The binder covers an arginine-rich surface of the ribosome maturation factor RimM from Chloroflexota, made up of loops, parts of the adjoining strands and a short helix. All structures and outcomes here come from computational prediction, and none has been tested experimentally.

Target sequence: MISDAHQWTEEGSVEVPGTTEPRFIAIGRILRPHGVRGEVLVEVITDFPERFDVLEVAYLGYDNWHAVPYRVRTRRRHRAGVLLSFEGHPDRTSVEELRDMFVQIPIEEARPLPEGSYYAHELMGLDVITTEGEELGRISDVLFTAANDVYVVQTARGEILLPAIHQVIKEIDLAAGRMIVELLPGLLE

Starting binder sequence: SFEALEKKYNALMEKVEAGDPPDKEEAYDLAQAFNDYDDREELSEAQEKAQDEVYTELSRLINQIQ

A model of the two together, with the target as the first chain:
């Protein structure tokens, strides 16, 4: 059991900026080894596949918080994605264990989103305040749906689900750590 | 054609079973021929499975030679 009394220091824990925030963003996923000289076929996940053309270090792992750096030796386009090879992994046997890993980059190297768009990790923990000044709680999750995203707000009385639409979300101020919302009639009923 | 490459692979593996394995250059050349085909042509599911077997076996042979 991990105690929640552990900021700052560390009698049994280390307080790290962004401990709940992802450190990496996936740009691809390793499907399988290709050929015999240590190439892997990577499925492109990013909307910016040209990112692979300049990739020097790939962070490989199964989630956005834990990854190991691999220096990219070669990179080339393939009809089914991208072929990568890594220093120190010269043959097919040496890359078999990399199957299914995400190819990632540090979050700070991610392409900037269009204005008004945010990564989910940027929204976590923002204070949610109504246009009338009422403090509702903090963002605890972001749910992605086909129609619109949904922001989950943790309040003293439980969770509130807010549609991420402009009628509801009035301002997001990452520097101040807050989100201003307008509660539509019936939203909390 | 992919079938022609498969015939070359099968012939190579028959030599291996007979105790006459290829040298590294021959194994690498055949693997490259499969790469070149794959770079030009979309493979069926069956062809992808066959190619994976080819790469696996050629890699094993290359690691044993020398």
């Amino acid at each position: 059991m991990i105690s929640d009394a552990h900021q700052w220091t560390e009698e049994g824990s280390v307080e790290v900026p962004g401990t709940t925030e992802p450190r990496f963003i996936a740009i691809g996923r390793i499907l399988r080894p290709h050929g015999v000289r240590g190439e892997v076929l990577v499925e492109v996940i990013t909307d910016f596949p040209e990112r692979f053309d300049v990739l020097e270090v790939a962070y490989l792992g199964y989630d956005n918080w834990h990854a190991v750096p691999y220096r990219v030796r070669t990179r080339r386009r393939h009809r089914a994605g991208v072929l990568l090879s890594f220093e120190g992994h010269p043959d097919r046997t040496s890359v078999e264990e990399l199957r299914d890993m995400f190819v990632q980059i540090p979050i700070e190297e991610a392409r900037p989103l269009p204005e008004g768009s945010y990564y989910a990790h940027e929204l976590m923990g923002l204070d949610v305040i109504t246009t009338e000044g009422e403090e509702l709680g903090r963002i605890s999750d972001v749910l992605f749906t086909a129609a619109n995203d949904v922001y989950v707000v943790q309040t003293a009385r439980g969770e509130i689900l807010l549609p991420a639409i402009h009628q509801v979300i009035k301002e997001i101020d990452l520097a101040a750590g807050r989100m201003i919302v307008e509660l539509l009639p019936g939203l909390l009923e | 054609s992919f079938e022609a490459l498969e015939k070359k692979y099968n012939a190579l593996m028959e030599k291996v079973e007979a105790g006459d394995p290829p040298d590294k250059e021959e194994a690498y050349d055949l693997a490259q021929a499969f790469n070149d085909y794959d770079d030009r042509e979309e493979l069926s599911e069956a062809q992808e499975k066959a190619q994976d077997e080819v790469y696996t076996e050629l890699s094993r042979l290359i690691n044993q030679i020398q």

The binder meets this surface with its second and third helices and the loop between them. Every mutation is in the binder, and each mutant is compared with the working design, the best so far, which is initially the starting sequence.

The first mutant combines aspartate 38 to histidine, aspartate 39 to threonine and threonine 56 to tyrosine. Asp38 lies against target His34 and pairs with target Arg79, Asp39 pairs with target Arg76, and Thr56 grazes target Arg92. Predicted affinity is lower. The binder shifts to another site, with His38 and Thr39 at target Ala146 and Tyr56 in a hydrophobic patch around target Ile165. Losing the acidic side chains may weaken its hold on the original, basic surface.

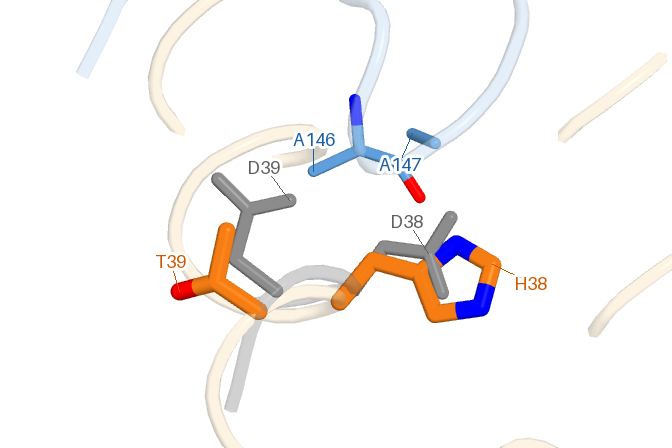
Aspartate 38 to histidine and aspartate 39 to threonine near target Ala146 and Ala147, with the old binder superposed on the new pose (old side chains gray, new orange, target blue). The close-ups each come from a single predicted structure, whose polar contacts are dashed; the discussion ignores those that don't recur across predictions.

Tyrosine 28 to tryptophan, glutamate 41 to phenylalanine and serine 59 to leucine come next. Tyr28 rests on target Val36 and Arg37, Glu41 has a backbone hydrogen bond with target Arg79, and Ser59 touches target Arg92. Predicted binding is much weaker. No reliable placement emerges; the added bulk may crowd the interface, though no single mutation can be blamed.

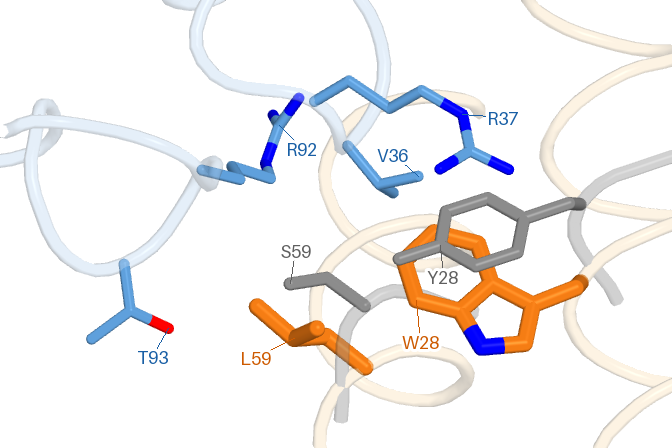
Tyrosine 28 to tryptophan and serine 59 to leucine, with target Val36, Arg37, Arg92 and Thr93.

In the binder's loop, glutamate 41 to tyrosine is paired with leucine 43 to tyrosine. Both original residues adjoin target Arg79, Leu43 only loosely. The pair is expected to reduce affinity. Tyr41 keeps the backbone hydrogen bond and Tyr43 makes only glancing contact, so the rings may add too little to offset a lost negative charge.

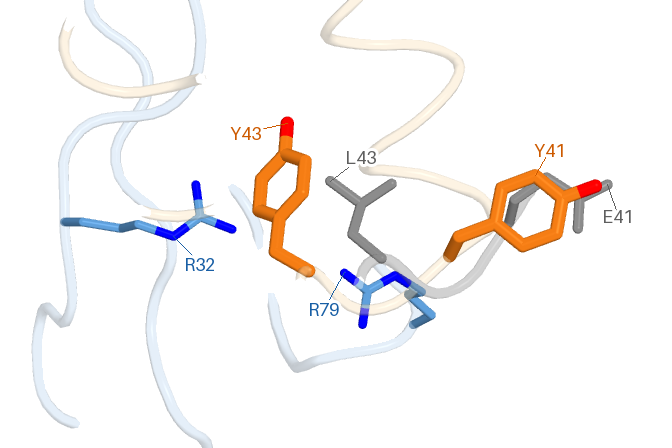
Glutamate 41 to tyrosine and leucine 43 to tyrosine, with target Arg32 and Arg79.

Another mutant carries tyrosine 28 to isoleucine and glutamate 48 to tyrosine, replacing the ring on target Val36 and Arg37 and the salt-bridge partner of target Arg32. Predicted affinity is far lower. The binder's position becomes uncertain, and either mutation could be responsible.

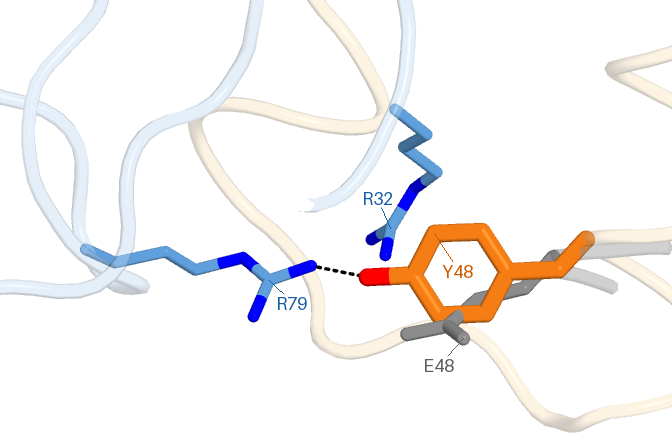
Glutamate 48 to tyrosine, with target Arg32 and Arg79.

Glutamate 42 to aspartate and isoleucine 62 to leucine alter a loop residue that brushes target Arg79 and a third-helix residue resting on target Val36. Predicted binding is weaker. Asp42 gains a salt bridge with Arg79 and Leu62 still meets Val36, so the contacts do not explain the loss.

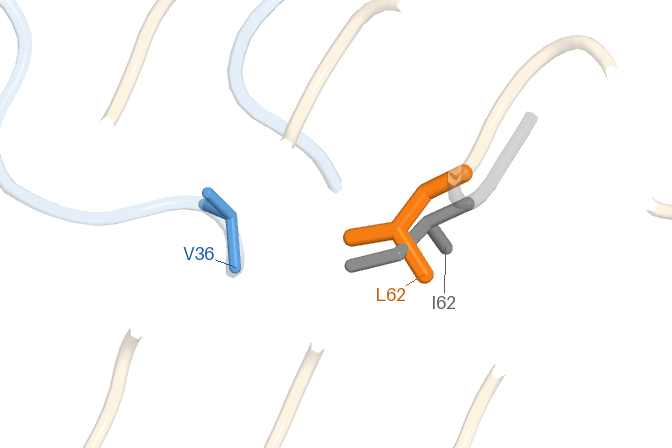
Isoleucine 62 to leucine, with target Val36.

Aspartate 39 to tyrosine is tested alone, at the second-helix position that pairs with target Arg76. It is expected to reduce affinity. The ring only skims target Arg76, Arg77 and Arg79, suggesting that it cannot make up for the lost salt bridge.

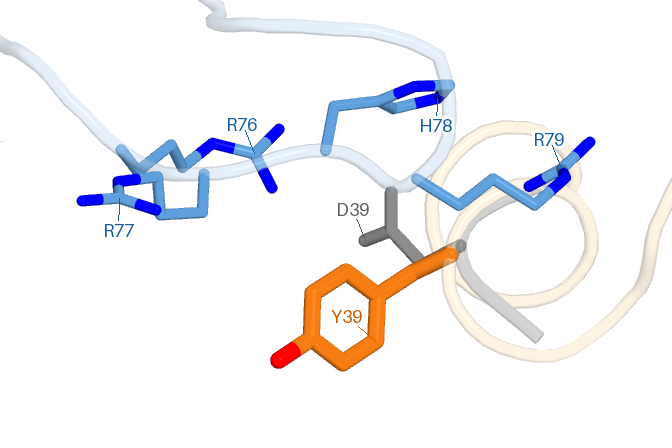
Aspartate 39 to tyrosine, with target Arg76, Arg77, His78 and Arg79.

Glutamate 42 to tryptophan is combined with tyrosine 55 to glutamate. Glu42 sits at the fringe of target Arg79, while Tyr55, in the third helix, covers target Gly35, Val36 and Arg92. Predicted affinity is essentially unchanged, and neither mutation is kept. Trp42 lies against target Arg79 and Ala80, and Glu55 forms a salt bridge with Arg92 and a hydrogen bond to the Gly35 backbone. These gains may balance the loss of the aromatic ring.

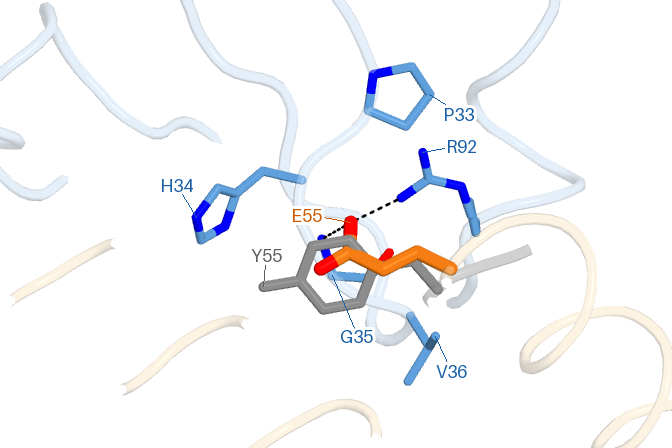
Tyrosine 55 to glutamate, with target Pro33, His34, Gly35, Val36 and Arg92.

Aspartate 52 to glutamate lengthens the third-helix side chain that pairs with target Arg92. Predicted binding is about the same, and Asp52 stays. Glu52 pairs with target Arg99 instead, apparently an even exchange.

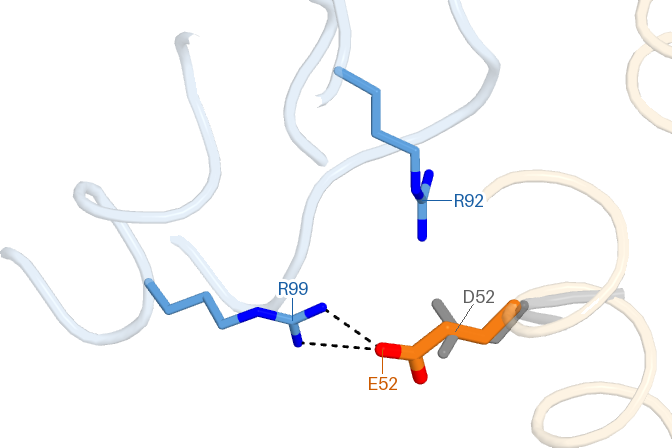
Aspartate 52 to glutamate, with target Arg92 and Arg99.

Tyrosine 28 to arginine, on its own, replaces the second-helix ring lying across target Val36 and Arg37. It is expected to reduce affinity sharply. No dependable pose remains, plausibly because the ring's packing is lost and a positive charge is brought near Arg37.

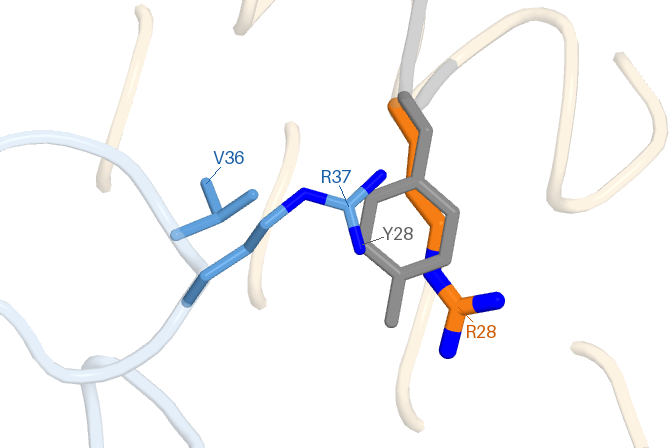
Tyrosine 28 to arginine, with target Val36 and Arg37.

Glutamate 48 to isoleucine changes the third-helix residue that forms a salt bridge with target Arg32. Predicted affinity is higher, and this mutant becomes the working design. Ile48 lies against the same arginine. Arginine has a hydrocarbon stem, and nonpolar contact with it may be worth more here than an ion pair competing with water.

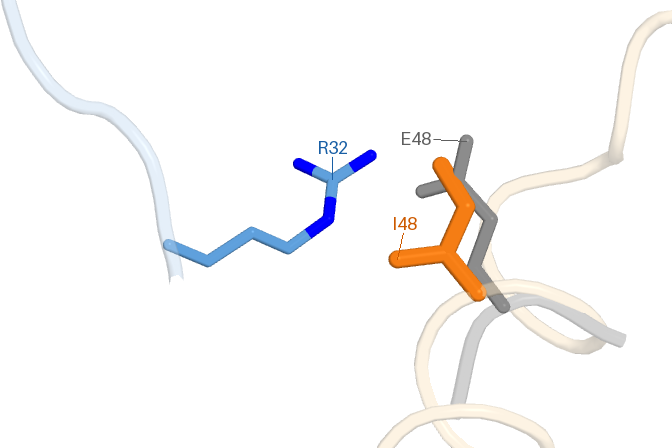
Glutamate 48 to isoleucine, with target Arg32.

Aspartate 38 to glutamate extends a second-helix residue that now touches target His34 and hydrogen-bonds to target His78. Predicted binding is much weaker. Glu38 reaches target Arg32 and hydrogen-bonds to His34, leaving the His78 bond to binder Asp39. With the charge unchanged, the extra length probably fits poorly, although the contacts alone do not account for so large a loss.

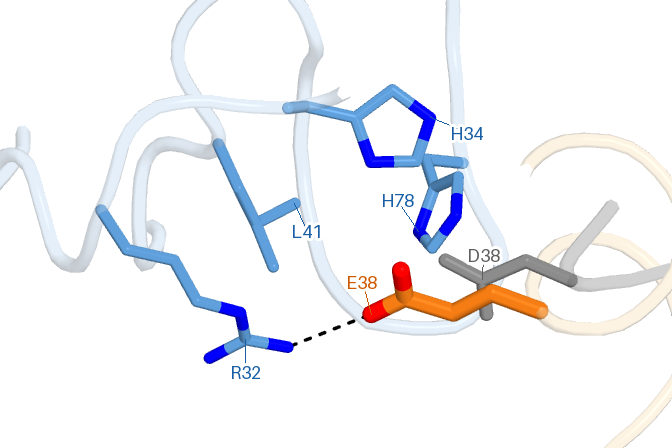
Aspartate 38 to glutamate, with target Arg32, His34, Leu41 and His78.

Alanine 18 to asparagine, arginine 40 to lysine and glutamine 51 to glutamate are introduced together. Only Arg40 touches the target, lightly, at Arg79. The combination is expected to enhance affinity, and all three enter the working design. The new residues add no direct contact, but binder Asp39 gains a hydrogen bond to target His78 and binder Ser59 meets target Val36. Subtle repositioning or added negative charge could contribute.

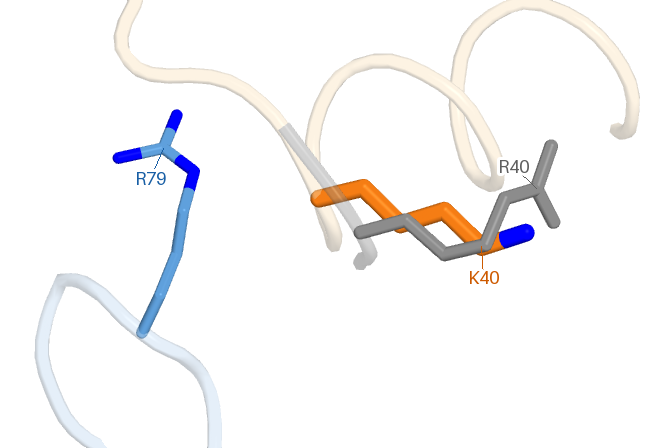
Arginine 40 to lysine, with target Arg79.

The next mutant has tyrosine 28 to aspartate, aspartate 39 to valine and tyrosine 55 to histidine. The original side chains engage, respectively, target Val36 and Arg37; Arg76 and His78; and Gly35, Val36 and Arg92. Predicted affinity is far lower. The binder cannot be placed with confidence, consistent with the earlier losses at positions 28 and 39, though the effects cannot be separated.

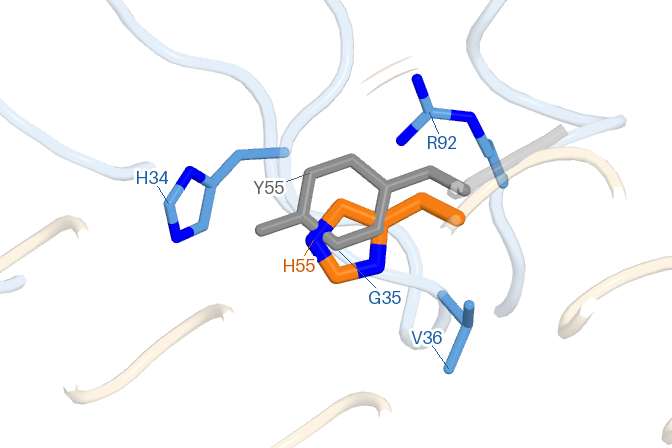
Tyrosine 55 to histidine, with target His34, Gly35, Val36 and Arg92.

Alanine 27 to leucine and alanine 50 to arginine affect second- and third-helix positions with no persistent target contact. Predicted binding is stronger, and both join the working design. Neither new residue engages the target, while binder Asn63 regains its starting hydrogen bond to target Thr93 and binder Tyr55 leaves target Val36. The effect is presumably indirect, perhaps through the arrangement of the helices.

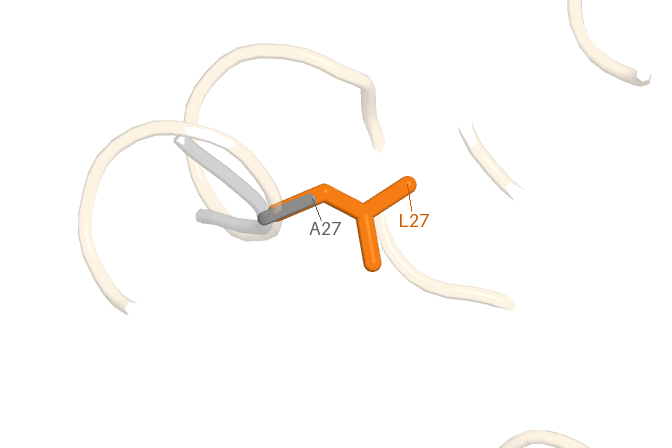
Alanine 27 to leucine, with no target residue near enough to draw.

Glutamate 42 to alanine and tyrosine 55 to serine shorten side chains that skim target Arg79 and cover target Gly35 and Arg92, respectively. Predicted affinity is lower. Ser55 touches only Arg92, and binder Asp52 comes close to the like-charged target Glu96. Reduced packing, that repulsion or the lost charge at position 42 may each contribute.

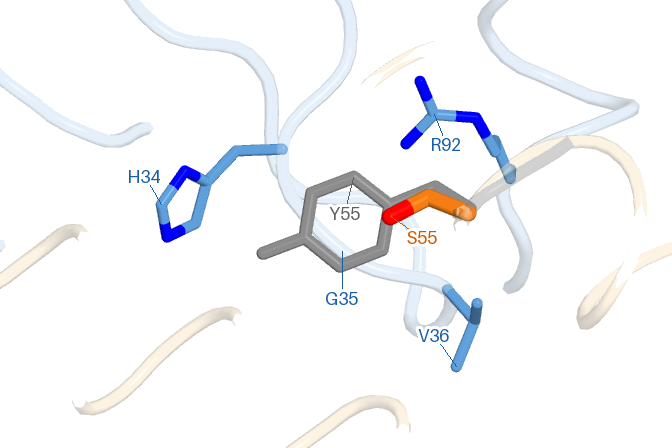
Tyrosine 55 to serine, with target His34, Gly35, Val36 and Arg92.

The best design overall carries alanine 18 to asparagine, alanine 27 to leucine, arginine 40 to lysine, glutamate 48 to isoleucine, alanine 50 to arginine and glutamine 51 to glutamate. Its interface is modelled confidently, and its predicted affinity is much higher than at the start.

Final binder sequence: SFEALEKKYNALMEKVENGDPPDKEELYDLAQAFNDYDDKEELSEAQIKREDEVYTELSRLINQIQ

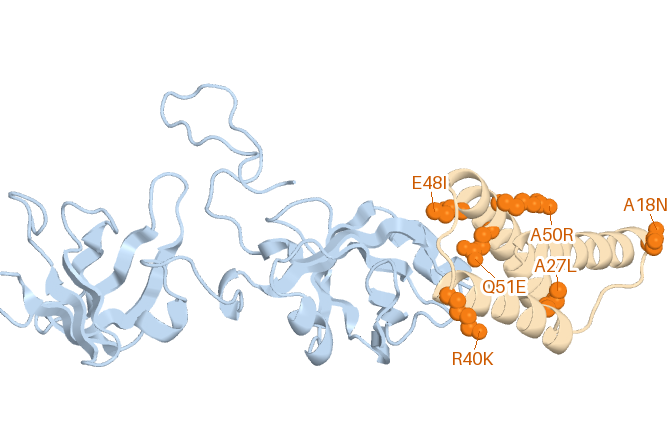
The final complex, with the target pale blue, the binder pale orange and side chains that differ from the start as orange spheres.

For this surface, the predictions favor a binder that covers target Val36 and supplies acidic side chains to the nearby arginines. Binder Tyr28 lies over target Val36 and Arg37, and every mutant replacing it loses a defined pose; binder Ala31, Ser59 and Ile62 also enclose the valine. Aspartate is favored at binder position 38, by target His34 and Arg79, and at 39, by target Arg76 and His78. Position 52 accepts either acid near target Arg92 and Arg99. Position 55 appears to need a side chain that engages both target Gly35 and Arg92, as tyrosine and glutamate do, while the backbone of Glu41 and the polar Asn63 provide hydrogen bonds to target Arg79 and Thr93.

Not every arginine calls for an acid, since isoleucine at binder position 48 is preferred to glutamate against target Arg32. The predictions argue against replacing Tyr28, lengthening Asp38 or removing the charge of Asp39, and give no support to adding aromatic bulk in the binder's loop. They also suggest that positions outside the interface are worth varying, although those gains come only from combined mutations.